# Designing a minibinder for tubulin-specific chaperone A

The target is tubulin-specific chaperone A from Debaryomycetaceae.

Target sequence: MGPSPLQIKVNALKRLIKEEKLSKQEVAEQEQHINQMKANNADEYELKKQIQVLEESQRMVPEVTKKVAEYRQALKEFLDSYKGDEDVTEAKELL

Starting binder: SEELRQQLKELVGEARRIIYRIRNLVKEKGLPDAPEIEELLTSIEDIVYDLNDYSGSDDDEILRKVISILKAIISFLEAFEAFVKSQ

Structure prediction before any mutation:
């Protein structure tokens, strides 16, 4: 027996919230690393490559934040019409 | 070791960025097998997420094994990105 529709939505949202946190943390760590490279007069080519990595990570953040919002809304709508007998406490805490 | 934990986190970040690039390529190219590709990428992403849970481990042998797995995943993702670009 596989996971219920409720559990599928809860698990997906939890994964996305963790991914949002990791994405934001990565950007902050990369910004700090780039600042250290600049302070140490790092090679311009290597700095440019690291800036490209940062810019890619930065673009990922709003996309993950949007998905979190979309999945949170989908879970809310699912719960509004939910008539089953599963414990919904964890799902409500994610809202 | 802290060095191995940091290496693991860096590899997780790299894998996630490659997956992001592949998703954008699939979207831009409008590939007919986009749903199958998305299912594959989601499965790989779930594995990468689970492997990231080891980033707090004190067991260097476990850390080295997870790092080896992440490198293999990245190698596959790089090859898959090249394949998608060629479509």
């Amino acid at each position: 027996m596989g996971p219920s529709p409720l559990q599928i939505k809860v698990n997906a949202l939890k994964r996305l919230i963790k991914e949002e946190k990791l994405s934001k943390q990565e950007v902050a760590e990369q910004e700090q690393h780039i600042n250290q490279m600049k302070a140490n007069n790092a090679d311009e080519y290597e700095l440019k490559k690291q800036i490209q990595v940062l810019e890619e990570s930065q673009r990922m953040v709003p996309e993950v934040t949007k998905k979190v919002a979309e999945y949170r809304q989908a879970l809310k709508e699912f719960l509004d019409s939910y008539k089953g007998d599963e414990d919904v406490t964890e799902a409500k805490e994610l809202l | 070791s802290e060095e191995l934990r940091q290496q693991l986190k860096e590899l997780v970040g790299e894998a996630r960025r490659i997956i992001y690039r592949i998703r954008n390529l699939v979207k831009e190219k409008g590939l007919p097998d986009a749903p199958e590709i998305e299912e594959l990428l989601t499965s790989i992403e779930d594995i990468v997420y689970d492997l990231n849970d080891y980033s707090g481990s004190d067991d260097d042998e476990i850390l080295r094994k997870v790092i080896s797995i992440l490198k293999a995943i990245i190698s596959f993702l790089e090859a898959f990105e090249a394949f998608v670009k060629s479509q």

All structures and outcomes here are computed predictions, not experimental measurements.

## Y20→K and E45→R

Binder Y20, on helix 1, rests against target E56, R59, M60 and E63, hydrogen-bonding to E63. Binder E45, on helix 2, forms a salt bridge with target R15 but lies near the like-charged E19.

The short version: likely much worse binding than the starting design, our first baseline. The model cannot place this candidate reliably. Losing the broad aromatic ring may matter, but either replacement could be responsible.

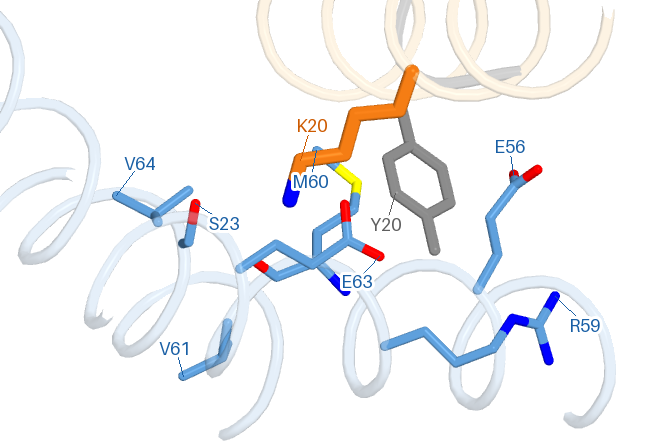
Y20→K overlaid on the earlier pose near target E56, R59, M60 and E63, with the old side chain gray, the new one orange and target residues blue. Throughout, dashed lines are the polar contacts of just the one model drawn; a bond that most other predictions lack is treated as absent in the text.

## Q7→E

Binder Q7, on helix 1, makes no lasting target contact.

This candidate is predicted to perform like the baseline and is not kept. The glutamate also stays clear of the target. Binder K9 gains a salt bridge with target E29, without evident benefit.

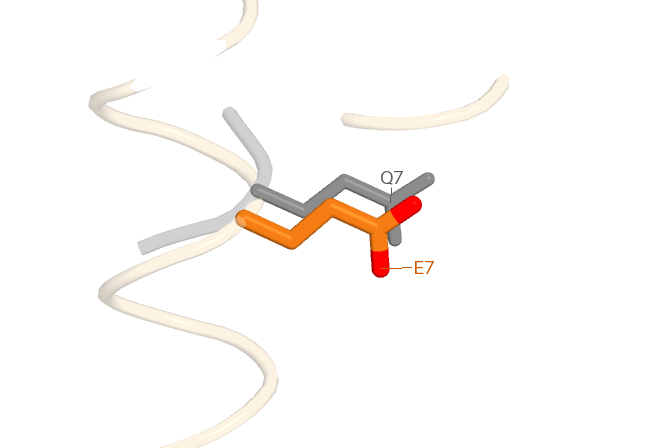
Q7→E, with no target residue near enough to draw.

## K9→I and R21→S

On binder helix 1, K9 grazes target E29, while R21 lies against target E56 in a salt bridge.

The variant looks like a far worse binder than the baseline in the prediction. No dependable pose emerges. Both replacements remove a positive charge facing a glutamate, a plausible cost that cannot be divided between them.

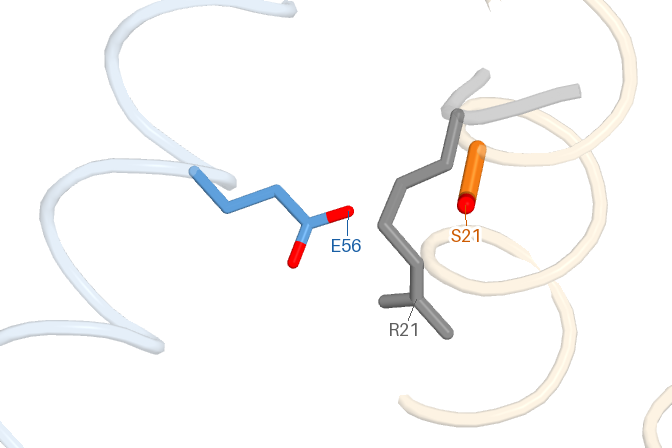
R21→S beside target E56.

## R21→H and D53→F

Binder R21 pairs with target E56, and binder D53, on helix 2, pairs with target K18.

Affinity is estimated to be far below the baseline's, and the binder's position becomes uncertain. Histidine is short and mostly neutral, and phenylalanine is uncharged, so the loss of either salt bridge could contribute.

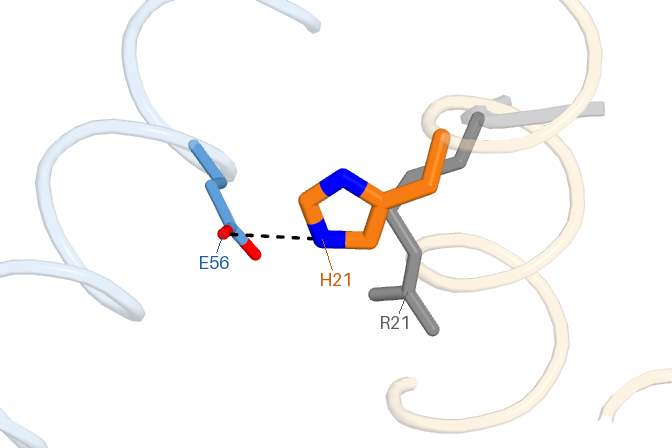
R21→H beside target E56.

## D46→S

Binder D46, on helix 2, sits against target R15 and forms a salt bridge with it.

The model classes the replacement as affinity-neutral, and the baseline stays. Serine only brushes R15, suggesting that this bridge is dispensable. Exposed charge pairs often add little because water competes for both partners.

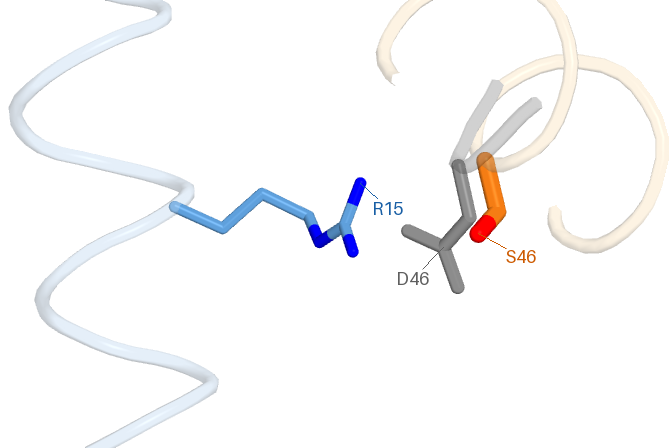
D46→S beside target R15.

## G13→Y

Binder G13, on helix 1, has no side chain and only skims target E26.

Per the model, binding moves upward, and this candidate becomes the baseline. Tyrosine lies against target L22, E26 and E29 and hydrogen-bonds to E29, apparently filling space that glycine leaves empty. Binder K9 also bridges to target E29, though that pairing brought no gain with Q7→E.

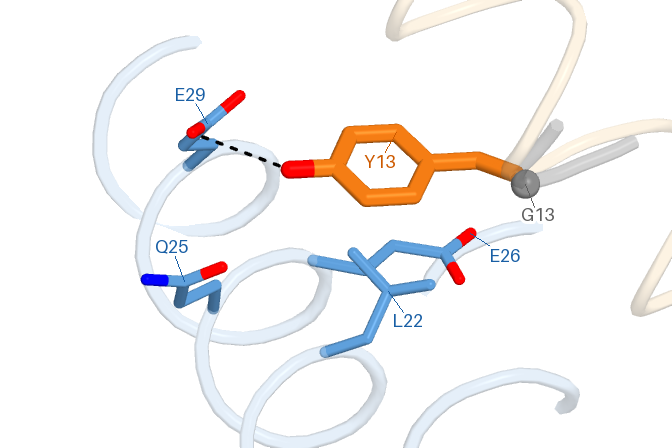
G13→Y among target L22, Q25, E26 and E29.

## Y13→K

Binder Y13 now covers target L22, E26 and E29, with its hydrogen bond to E29.

In short, binding is likely much worse than the baseline's. The model finds no convincing pose. Although lysine complements the nearby glutamates in charge, the site seems to prefer tyrosine's flat surface and hydroxyl.

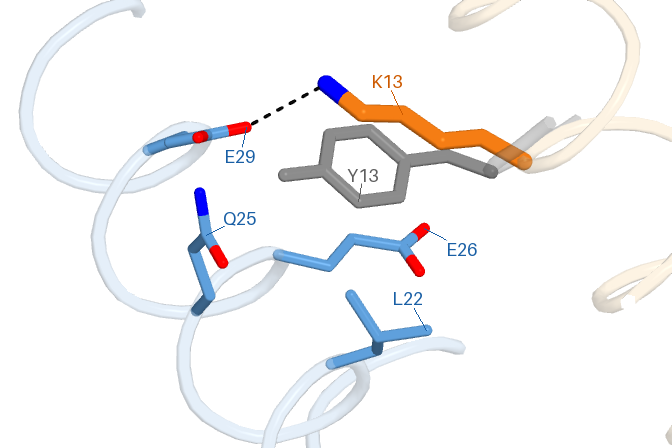
Y13→K among target L22, Q25, E26 and E29.

## E45→M

In this baseline, binder E45 sits near target E19, negative beside negative.

The binder bearing E45→M is predicted to underperform the baseline badly. Methionine hardly reaches E19. Binder R23 gains a bridge to target E19 and binder T42 meets target R15, while binder Y20 loses its contact with target E56 and its hydrogen bond to E63. Relieving the repulsion is apparently not enough, and the contacts do not clearly explain so large a drop.

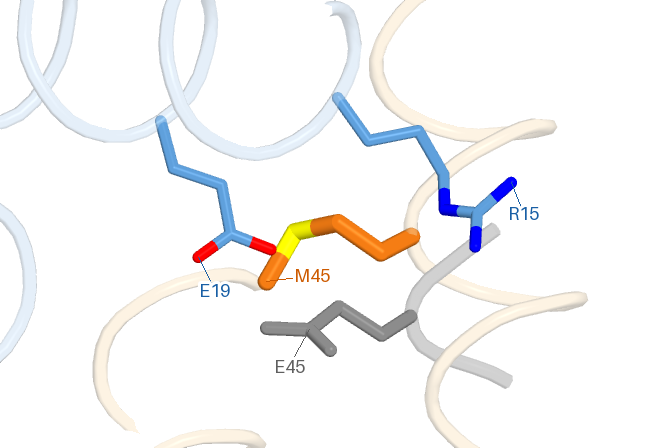
E45→M near target R15 and E19.

## D46→S with Y13 in place

Binder D46 still forms its salt bridge with target R15.

The modelled variant looks neither better nor worse than the baseline and is set aside. Serine again makes only glancing contact with R15, reinforcing the inference that this bridge contributes little.

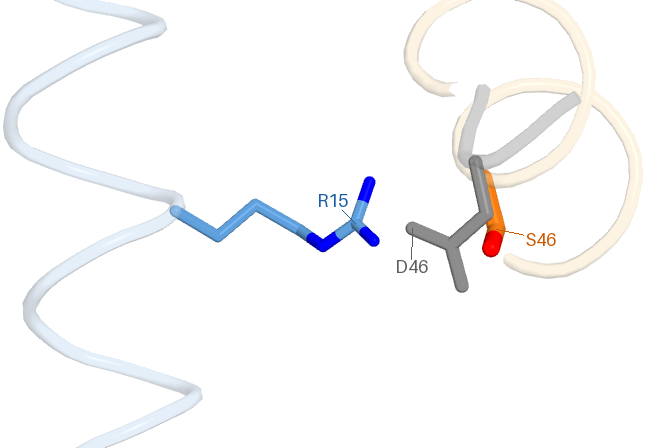
D46→S next to target R15.

## E45→M and V66→A

Binder E45 neighbors the like-charged target E19, while binder V66, on helix 3, has no steady target contact.

Affinity is estimated to be lower than the baseline's. Methionine again just grazes E19, and alanine stays off the interface. Binder Y20 gives up target E56 and its hydrogen bond to E63, bonding to E19 instead. The result echoes E45→M alone, with a smaller drop that the contacts leave unexplained.

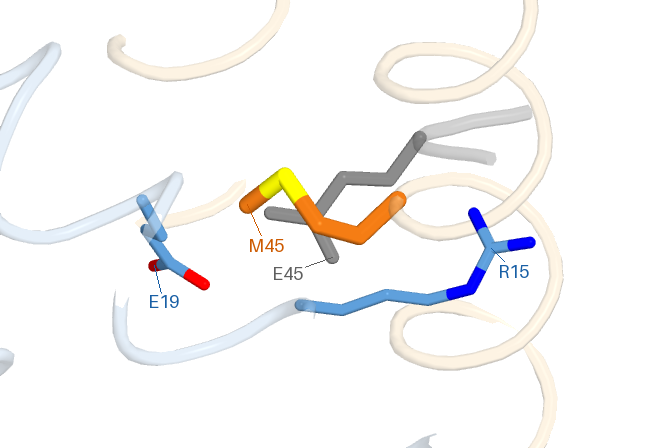
E45→M next to target R15 and E19.

## G56→P

Binder G56 lies in a loop, with no persistent target contact.

The predicted classification is affinity-neutral, so the baseline stands. Proline makes no contact either, and the loop seems to tolerate its stiffer backbone.

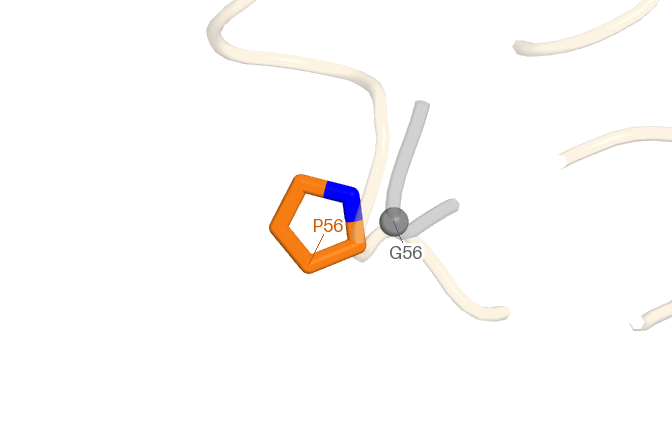
G56→P, with no target residue close enough to show.

## K65→G

Binder K65, on helix 3, does not engage the target.

Computed binding moves neither up nor down, and the replacement is dropped. Glycine can destabilize a helix, but at this site away from the interface no cost shows.

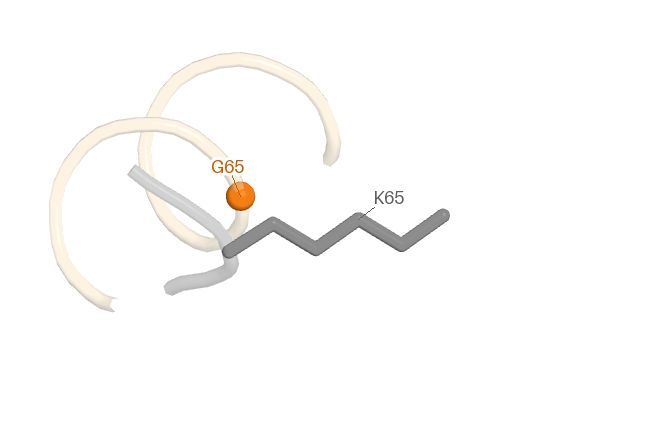
K65→G, with no target residue within drawing range.

## E45→M and Y49→L

Both helix 2 residues face target E19: binder E45 brings a like charge near it, and binder Y49 rests on it.

The short version: likely better binding. Both replacements enter the baseline. M45 now sits against target E19, and L49 against R15 and E19. Binder R16 also settles against target E19, while binder Y20 hydrogen-bonds to it and reaches target V64.

Because E45→M alone fares badly on the same baseline, Y49→L makes the difference here, perhaps because the smaller leucine lets helix 2 seat more closely. Leucine is not tested without methionine. Binder Y20 again loses target E56 and its bond to E63, so those losses alone cannot explain the earlier drops.

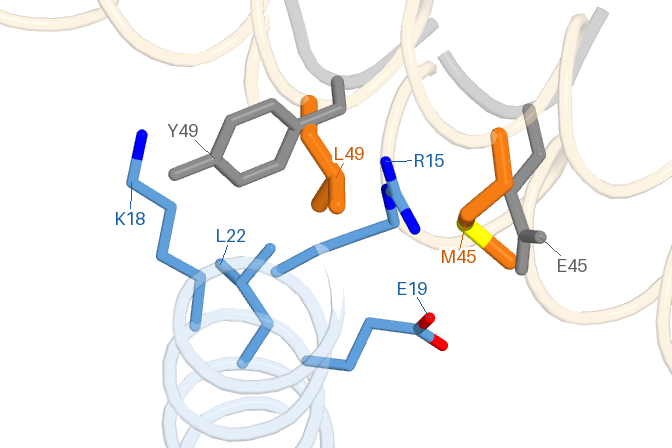
Y49→L and E45→M near target R15, K18, E19 and L22.

## V12→I and M45→Y

Binder V12, on helix 1, lightly touches target L22, and binder M45 lies against target E19.

This candidate is predicted to fall far short of the baseline. I12 makes no steady contact, while Y45 still meets E19. Binder R16 trades its bridge to target E19 for one to E26, and binder R17 loses target M60, although binder Y20 regains target E56. Added bulk at either position may disturb the fit.

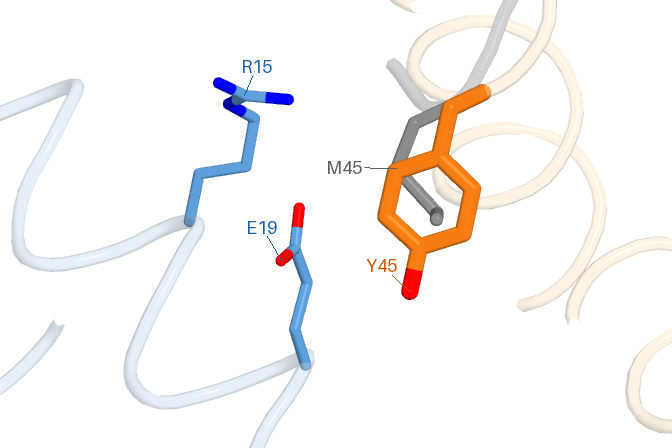
M45→Y near target R15 and E19.

## Y20→F and N52→Y

Binder Y20 hydrogen-bonds to target E19 and contacts M60, E63 and V64. Binder N52, on helix 2, touches target L22.

In the model this looks like a better binder, and it becomes the baseline. F20 spreads across target E56, R59, M60 and E63, so the hydroxyl appears unnecessary. Y52 keeps target L22 and adds a hydrogen bond to Q25, while binder L49 gains a backbone hydrogen bond with target K18. Either ring could account for the gain.

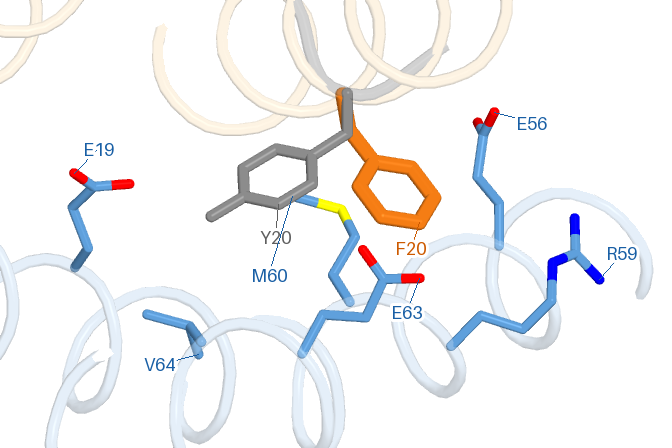
Y20→F among target E19, E56, R59, M60, E63 and V64.

## R16→K and R17→K

On helix 1, binder R16 forms a salt bridge with target E19, hydrogen-bonds to its backbone and to S23, and contacts L22 and M60. Binder R17 bridges target E26 and E56 and lies against V53 and M60.

Estimated affinity is far lower than the baseline's. K16 pairs only with target E26, and K17 scarcely reaches E56 and M60. The pose shifts, carrying binder Y13 from target E26 and E29 toward V53 and E56. Since charge is conserved, at least one site probably needs arginine's reach and its flat guanidinium group, which can make several hydrogen bonds.

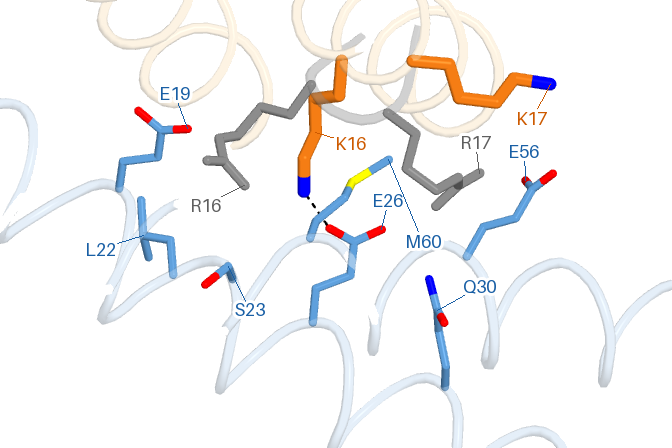
R16→K and R17→K near target E19, L22, S23, E26, E56 and M60.

## R16→W and K27→M

Binder R16 holds its network around target E19, L22, S23 and M60. Binder K27, also on helix 1, has no regular target contact.

The model classes this pair as strongly affinity-reducing. W16 covers those same target residues plus V64, but without the salt bridge or hydrogen bonds, and binder F20 loses target E56 and R59. M27 stays off the interface, making position 16 the likelier cause, though it is not isolated.

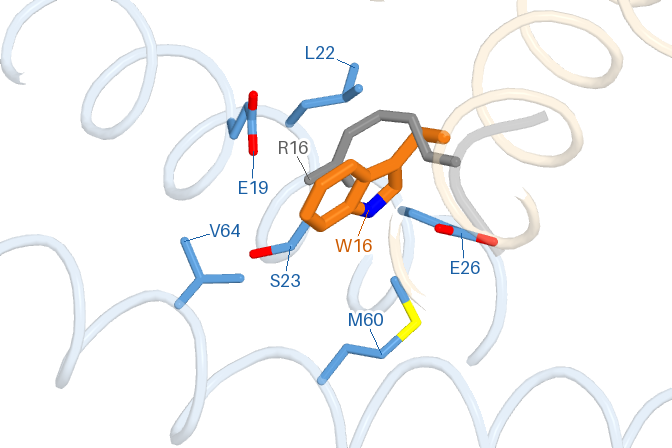
R16→W among target E19, L22, S23, E26, M60 and V64.

## M45→R

Binder M45 rests against target E19.

Per the model, binding holds level, and the baseline keeps methionine. Arginine retains the contact and adds a salt bridge to E19, but binder R16 loses target L22 and its hydrogen bond to the E19 backbone. These changes may offset each other.

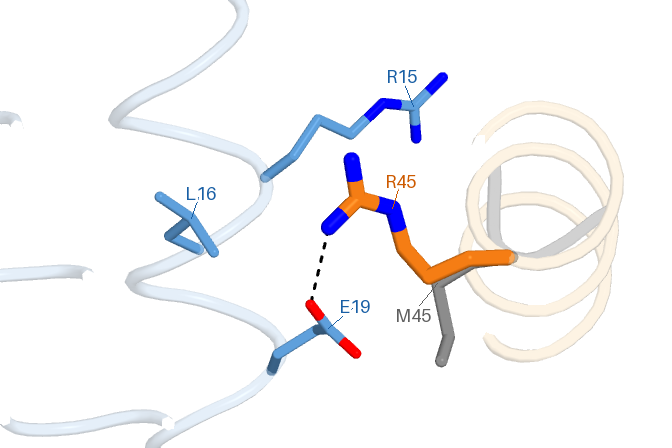
M45→R near target R15, L16 and E19.

## What this target wants from a binder

The best design carries G13→Y, Y20→F, E45→M, Y49→L and N52→Y, and is predicted to bind far better than the starting one.

Final binder: SEELRQQLKELVYEARRIIFRIRNLVKEKGLPDAPEIEELLTSIMDIVLDLYDYSGSDDDEILRKVISILKAIISFLEAFEAFVKSQ

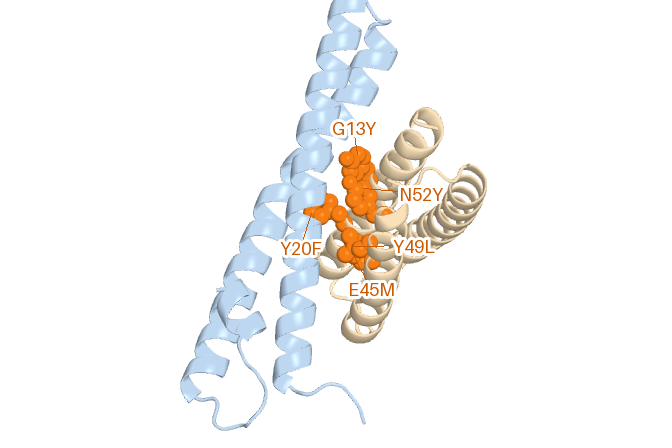
The final complex, with the target pale blue, the binder pale orange and side chains that differ from the start as orange spheres.

On binder helix 1, the predictions favor tyrosine at 13 against target E26 and E29, and an aromatic ring at 20 over target E56, R59, M60 and E63. They favor arginines at 16, 17 and 21, facing target E19, E26 and E56, although each is only replaced alongside another residue.

On binder helix 2, they favor leucine at 49 against target R15, K18 and E19, with a long, flexible methionine or arginine at 45. Tyrosine at 52, meeting target L22 and Q25, is favored together with F20. Binder D53 is worth provisionally keeping opposite target K18, while the charge at 46 seems optional. The replacements at binder positions 7, 56 and 65 make little predicted difference.

The predictions discourage lysine at 13, swapping both central arginines for lysines, and methionine at 45 while Y49 remains. Candidates with lysine at 20, tryptophan at 16 or tyrosine at 45 also fare poorly, each with a second replacement. Although this target surface is rich in glutamate, the model appears to reward close fit and well-placed hydrogen bonds more than positive charge alone.